# Interface swaps in a minibinder against a PF14277 domain protein

The target was a PF14277 domain protein from Oscillospiraceae.

Target sequence: MEYDSFSEGIELGGLRTKNEIKILIGYLLSRLDTPLTREQLDEVICGEELANYFEMSQALSELADNGNVIIKENELIITDKGKKNSETLEHDIPFTVREKAFNAAVRLQTRLRRERENKIQIDRVEKGCNVTLSVVDADDEIMSVKLFVADYDQALAVKERFLEDPVRVYSNIVALLLA

Starting binder: MSERERRRYAFLALARANPDGPPGTTRLRRTARRRQIVLIERALEAEDPEALEKVDRLIDAKIDFLDEDPR

A model of the two together, with the target as the first chain:
Amino acid sequence: MEYDSFSEGIELGGLRTKNEIKILIGYLLSRLDTPLTREQLDEVICGEELANYFEMSQALSELADNGNVIIKENELIITDKGKKNSETLEHDIPFTVREKAFNAAVRLQTRLRRERENKIQIDRVEKGCNVTLSVVDADDEIMSVKLFVADYDQALAVKERFLEDPVRVYSNIVALLLA
Amino acid sequence: MSERERRRYAFLALARANPDGPPGTTRLRRTARRRQIVLIERALEAEDPEALEKVDRLIDAKIDFLDEDPR
Repeated sequence: MEYDSFSEGIELGGLRTKNEIKILIGYLLSRLDTPLTREQLDEVICGEELANYFEMSQALSELADNGNVIIKENELIITDKGKKNSETLEHDIPFTVREKAFNAAVRLQTRLRRERENKIQIDRVEKGCNVTLSVVDADDEIMSVKLFVADYDQALAVKERFLEDPVRVYSNIVALLLA
Repeated sequence: MSERERRRYAFLALARANPDGPPGTTRLRRTARRRQIVLIERALEAEDPEALEKVDRLIDAKIDFLDEDPR
């Protein structure tokens, strides 16, 4: 059978690819301050095209089966055993891969936290969209702003810019009004 | 020979049997695999307790985390 040169540099066999995925999972779970959910892990690893979904699922299951990770209500918690093993193995994957995955996870968790703390509501109306932006501090709503925009694409752009830094939006509005 | 010593030789034998890994293994990974072989060989030859401890931790992590038991 002729070996296809196009596949050179692509690892064959799930085990070796699975091993790198295991190390990356352990790295992320050891280094992040907040536990990842399974869905967040999927988005980080598969969304960055670092692994396919089935290989990631199998790798995670094996880490749970061998006691390196605990899965509690969809949260992934690395054990002390898992953290120690992960630290020993983490340099077996390239730094650029580790950094890419870590930065993606931090960005995702920061965005999700901001969405939880600073509500955004988009309502379609007859001639466009209303976007409601809410900033909450210690259970008190400190700002609520409703904006009309011409279409849903504009509503999404407003949402994305607000989520980048809701406190900055609040501060700039206050500064503008008090000037 | 202790169980720990048997593990070191078992892993060395496994690594030597497939030093470049399966087909499609990247150049960087082939280099890393061969470097691990040298690490184990040097630790065994020198009988340096600290070098052997590092080899043991690597072997333990591969078994515990990656399920790479050579036995």

Every structure and outcome here came from a model's prediction, not from an experiment.

## 1. Lys62 to Arg and Asp67 to Gly

Binder Lys62, in helix 3, grazed target Leu89 and Asp92. In the following loop, Asp67 formed a salt bridge with target Lys22, hydrogen-bonded to Asn66 and lay near the like-charged Glu62.

After both swaps, the predicted affinity was about the same, and the starting design remained the incumbent. Arg62 packed against target Leu89 and paired with Asp92, while Gly67 had no lasting contact. Gains and losses may have cancelled.

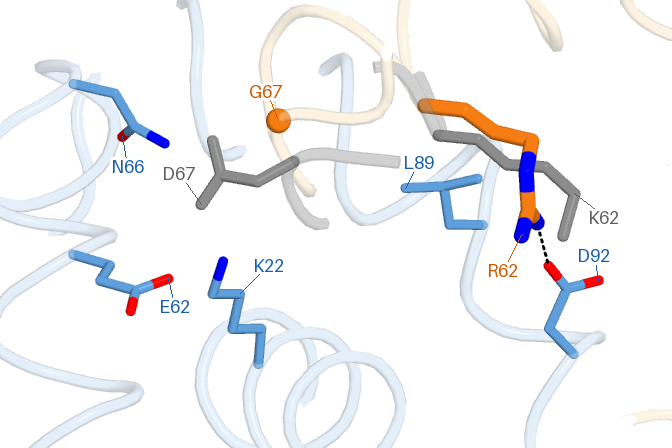
Lys62 to Arg and Asp67 to Gly, with old side chains gray, new ones orange, and target Lys22, Glu62, Asn66, Leu89 and Asp92 blue. Throughout, dashed lines are the polar contacts of just the one model drawn; the text follows the consensus of the predictions, so the two can differ.

## 2. Arg29 to Glu

Binder Arg29, in helix 2, formed a salt bridge with target Glu20 but also rested against the positive Arg16.

Note on this swap: predicted binding went up, and the variant became the incumbent. The binder shifted, with Glu29 hydrogen-bonding to target Thr17 and binder Thr25 and Thr26 gaining contacts. These additions and relief from target Arg16 probably outweighed placing an acid near target Glu20.

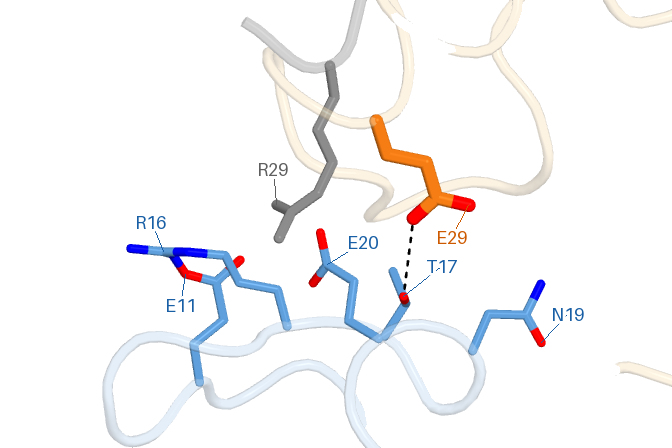
Arg29 to Glu, with target Arg16, Thr17 and Glu20.

## 3. Lys62 to Glu

In the incumbent, binder Lys62 only brushed target Leu89.

Our model suggested that Glu here greatly hindered recognition of the target, so the swap was dropped. No reliable pose emerged. Repulsion from target Asp92, which lay near this position in the starting design, was a plausible cause.

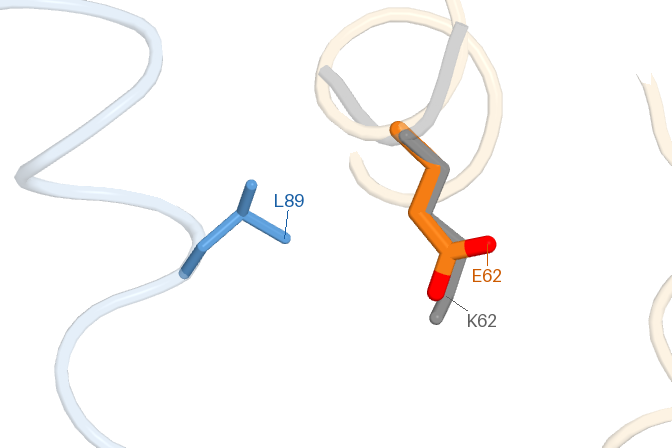
Lys62 to Glu, with target Leu89.

## 4. Ile59 to Val and Asp67 to Gly

Binder Ile59, in helix 3, had no consistent target contact, while Asp67 still engaged target Lys22 and Asn66.

With Val and Gly swapped in, the binder was predicted to bind much like the incumbent, which stayed. Neither new residue held a contact. Binder Leu66 gained a backbone hydrogen bond to target Lys22, perhaps offsetting contacts lost at binder positions 25, 26 and 67.

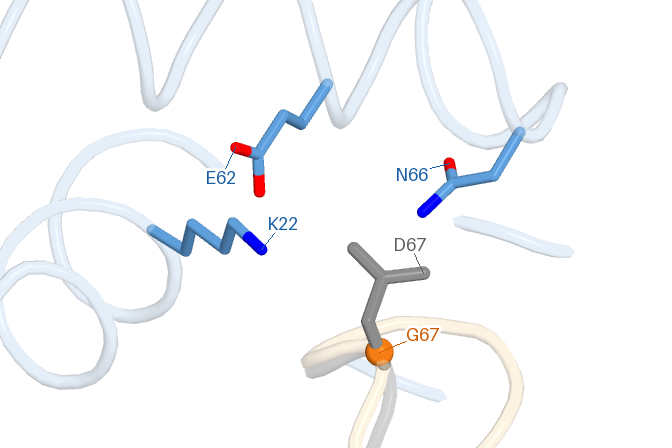
Asp67 to Gly, with target Lys22, Glu62 and Asn66.

## 5. Phe65 to Leu and Leu66 to Ala

Binder Phe65, in helix 3, nestled among target Lys22, Ile23, Leu63, Asn68, Asn85, Ser86 and Leu89. Its neighbour Leu66 lay against target Asn19, Lys22 and Leu89.

In terms of predicted binding, these swaps made the binder far inferior to the incumbent, and both were discarded. The model could not place the variant confidently. Smaller side chains probably left this partly hydrophobic site underfilled, although the step did not separate their effects.

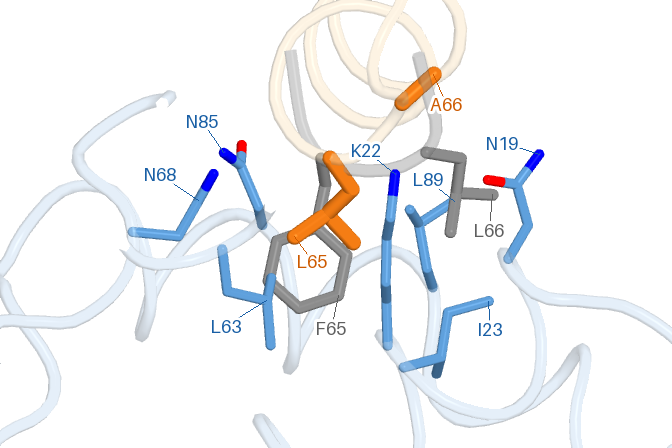
Phe65 to Leu and Leu66 to Ala, with target Asn19, Lys22, Ile23, Leu63 and Leu89.

## 6. Ala15 to Leu

Binder Ala15 sat in helix 1 without a stable target contact.

After the swap to Leu, the computed affinity was essentially unchanged, and Ala was retained. Leu15 did not engage the target either, which probably explained the tie. Binder Glu29 lost its hydrogen bond to target Thr17 at no apparent cost.

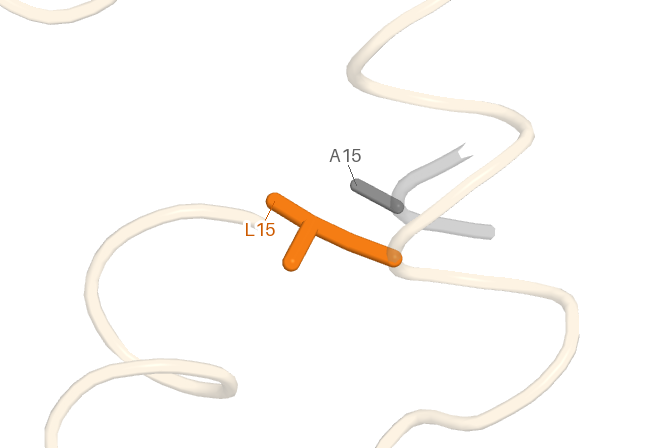
Ala15 to Leu, with no target residue close enough to draw.

## 7. Glu68 to Gln

Binder Glu68, in the loop after helix 3, hydrogen-bonded to target Asn19.

Note on Glu68 to Gln: modelled binding stayed put, as did the incumbent. Gln68 merely skimmed target Asn19, suggesting that neither the charge nor the hydrogen bond contributed much.

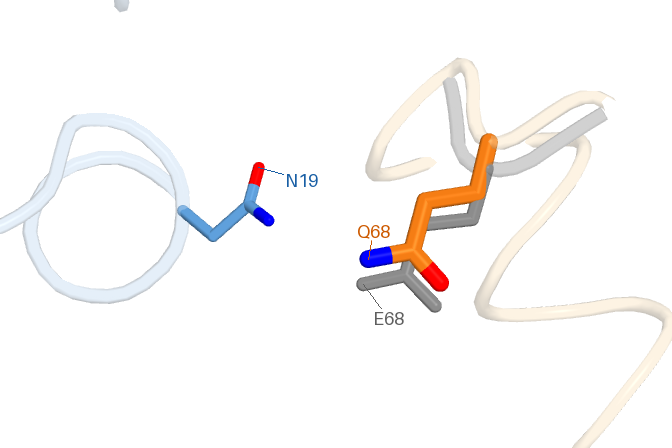
Glu68 to Gln, with target Asn19.

## 8. Asp67 to Gly

This step changed only binder Asp67, the partner of target Lys22 and Asn66.

Our model suggested that the swap had little effect on recognition of the target, and Asp stayed. Gly67 kept neither interaction. Their benefit may have been balanced by repulsion between Asp67 and target Glu62, consistent with steps 1 and 4.

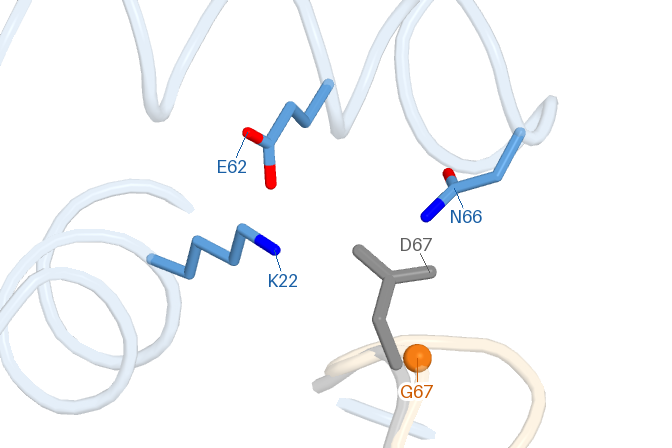
Asp67 to Gly, with target Lys22, Glu62 and Asn66.

## 9. Thr25 to Phe and Lys62 to Val

Binder Thr25, in the loop before helix 2, rested on target Thr17, while binder Lys62 lightly touched target Leu89.

With Phe and Val swapped in, the design ended up a much stronger predicted binder and became the incumbent. The pose shifted, and Phe25 packed against target Asp92, Ile93 and Pro94. Binder Pro22 also reached Pro94, replacing a contact from binder Leu28. Binder Glu29 gained a hydrogen bond to the backbone of target Phe95 and a salt bridge with Arg98, while binder Thr26 released target Arg16 and Glu20.

Val62 only grazed target Leu89. The aromatic ring finding a nonpolar patch was therefore an attractive explanation, but neither swap was tested alone.

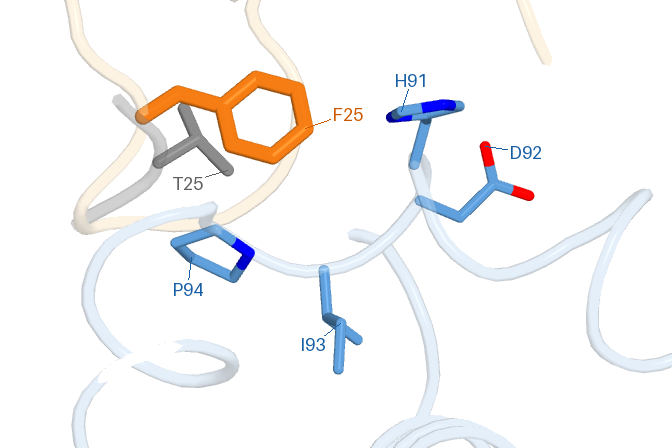
Thr25 to Phe, with the old binder laid onto the new pose beside target His91, Asp92, Ile93 and Pro94.

## 10. Phe11 to Leu

Binder Phe11, in helix 1, made no persistent contact with the target.

In terms of modelled binding, Leu made the binder superior to the incumbent, and it was carried forward. Leu11 also stayed off the target, though binder Pro23 gained a backbone hydrogen bond to target Arg16. Direct contacts did not explain the gain; altered packing within the binder may have repositioned the loop.

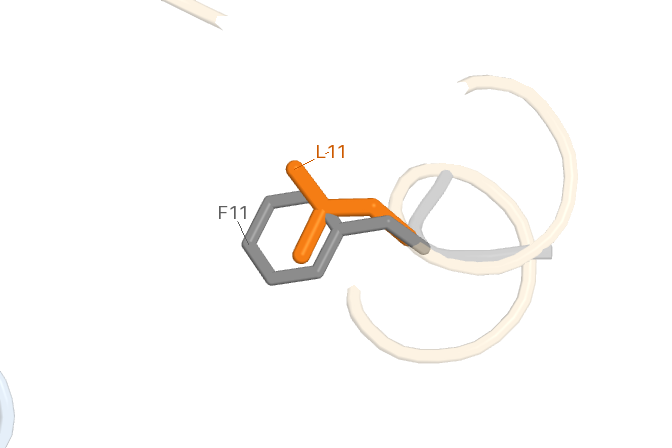
Phe11 to Leu, with the old binder laid onto the new pose and no target residue close enough to draw.

## 11. Ala61 to Gln

Binder Ala61, in helix 3, fitted against target Asn85, Thr88 and Leu89.

After the swap to Gln, the expected affinity was far lower, so Ala remained. Gln61 hydrogen-bonded to target Asn85, Thr88 and the Lys84 backbone but no longer packed against Leu89. The binder also lost its hydrogen bond to target Arg16 and its salt bridge with Lys22. New polar bonds apparently could not compensate for extra bulk at a close-fitting site.

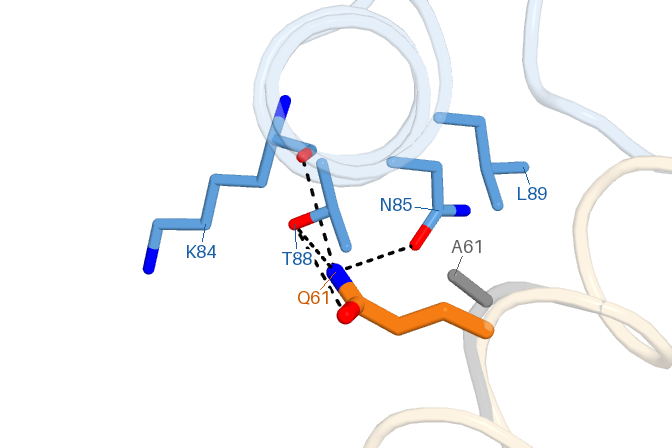
Ala61 to Gln, with target Lys84, Asn85, Thr88 and Leu89.

## 12. Leu66 to Gln

Binder Leu66 lay against target Asn19, Lys22 and Leu89, with a backbone hydrogen bond to Lys22.

Note on this swap: predicted binding fell sharply, and the incumbent stood. In a shifted pose, Gln66 hydrogen-bonded to target Asn19 but left Lys22 and Leu89. Because Gln is close to Leu in size, lost hydrophobic packing was the likely cause.

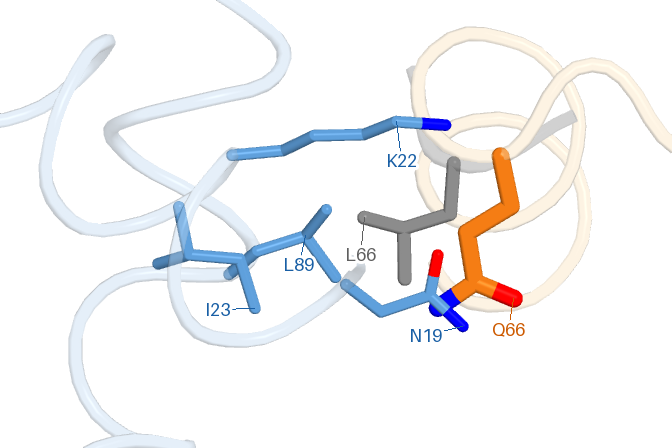
Leu66 to Gln, with target Asn19, Lys22, Ile23 and Leu89.

## 13. Gly24 to Asp

Binder Gly24, in the loop before helix 2, brushed target Leu12, Pro94 and Thr96.

Our model suggested that Asp hindered recognition of the target, and Gly was kept. Asp24 formed a salt bridge with target Arg16, hydrogen-bonded to the Gly13 backbone and packed against Pro94, but binder Pro23 lost its bond to Arg16. The loop may have needed glycine's backbone freedom, or the acid may have been costly to desolvate.

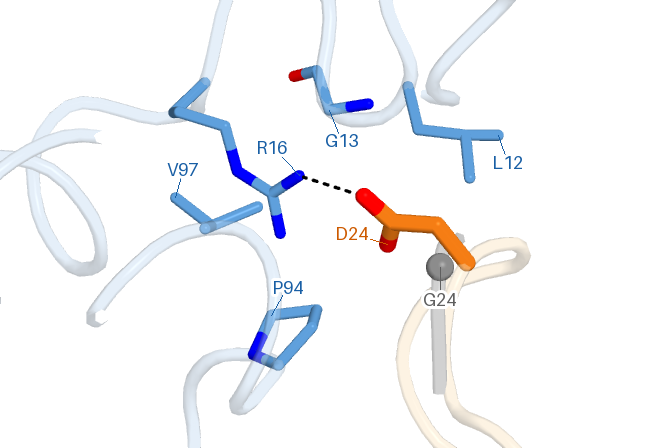
Gly24 to Asp, with target Leu12, Gly13, Arg16 and Pro94.

## 14. Glu29 to Arg

Binder Glu29 packed against target Phe95, hydrogen-bonded to its backbone and paired with Arg98.

With Arg swapped back in, the design ended up a far weaker predicted binder and was set aside. It had no dependable pose. Arg presumably could not replace the backbone hydrogen bond and faced a like charge in target Arg98, much as it had with target Arg16 at the start.

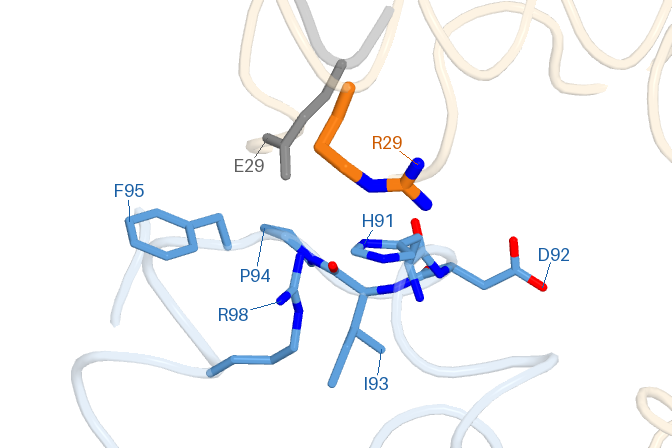
Glu29 to Arg, with the variant laid onto the earlier pose beside target Pro94, Phe95 and Arg98.

## 15. Gly24 to Asn and Phe25 to Pro

Binder Gly24 skimmed target Leu12, Pro94 and Thr96, while binder Phe25 covered target Asp92, Ile93 and Pro94.

In terms of computed binding, the pair made the binder far inferior to the incumbent and was not adopted. The pose moved, and neither new residue held the target. Binder Pro23 and Glu29 also lost their polar bonds to it. Removing the ring and restricting the loop could both have contributed.

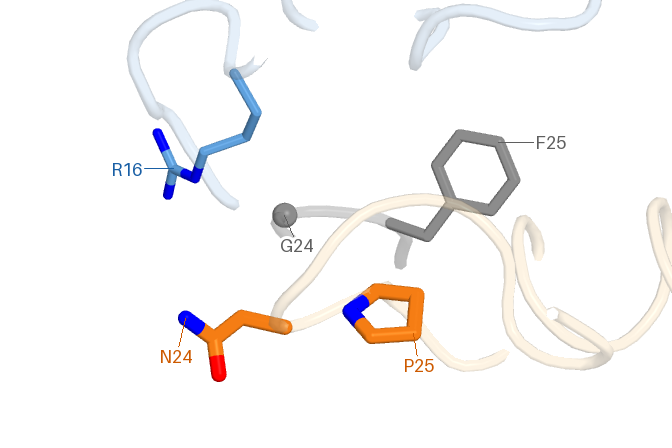
Gly24 to Asn and Phe25 to Pro, with the old binder laid onto the new pose beside target Arg16.

## The final design and what the predictions favored

The best design came from step 10 and carried Phe11 to Leu, Thr25 to Phe, Arg29 to Glu and Lys62 to Val. It had a confidently modelled interface and was predicted to bind far better than the start.

Final binder: MSERERRRYALLALARANPDGPPGFTRLERTARRRQIVLIERALEAEDPEALEKVDRLIDAVIDFLDEDPR

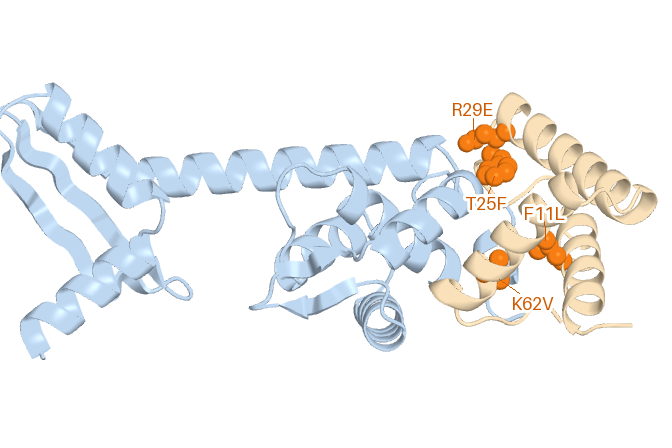
The final complex, with the target pale blue, the binder pale orange and side chains that differ from the start as orange spheres.

The predictions favored two anchoring regions. On binder helix 3, they preferred small Ala61 and large hydrophobic Phe65 and Leu66, gathered around target Leu89. In the loop and helix 2, they favored flexible Gly24, an acid at position 29 facing target Phe95 and Arg98, and aromatic Phe25 over target Ile93 and Pro94, although that ring was only tested alongside other swaps. Away from the interface, Leu was preferred to Phe at binder position 11, while positions 15, 59, 67 and 68 tolerated the swaps tried.

The predictions argued against Glu at binder position 62, Arg at 29, shrinking 65 and 66 together, or replacing 24 and 25 with Asn and Pro. They also disfavored Asp at 24 and Gln at 61 or 66, where new hydrogen bonds came at the expense of existing contacts.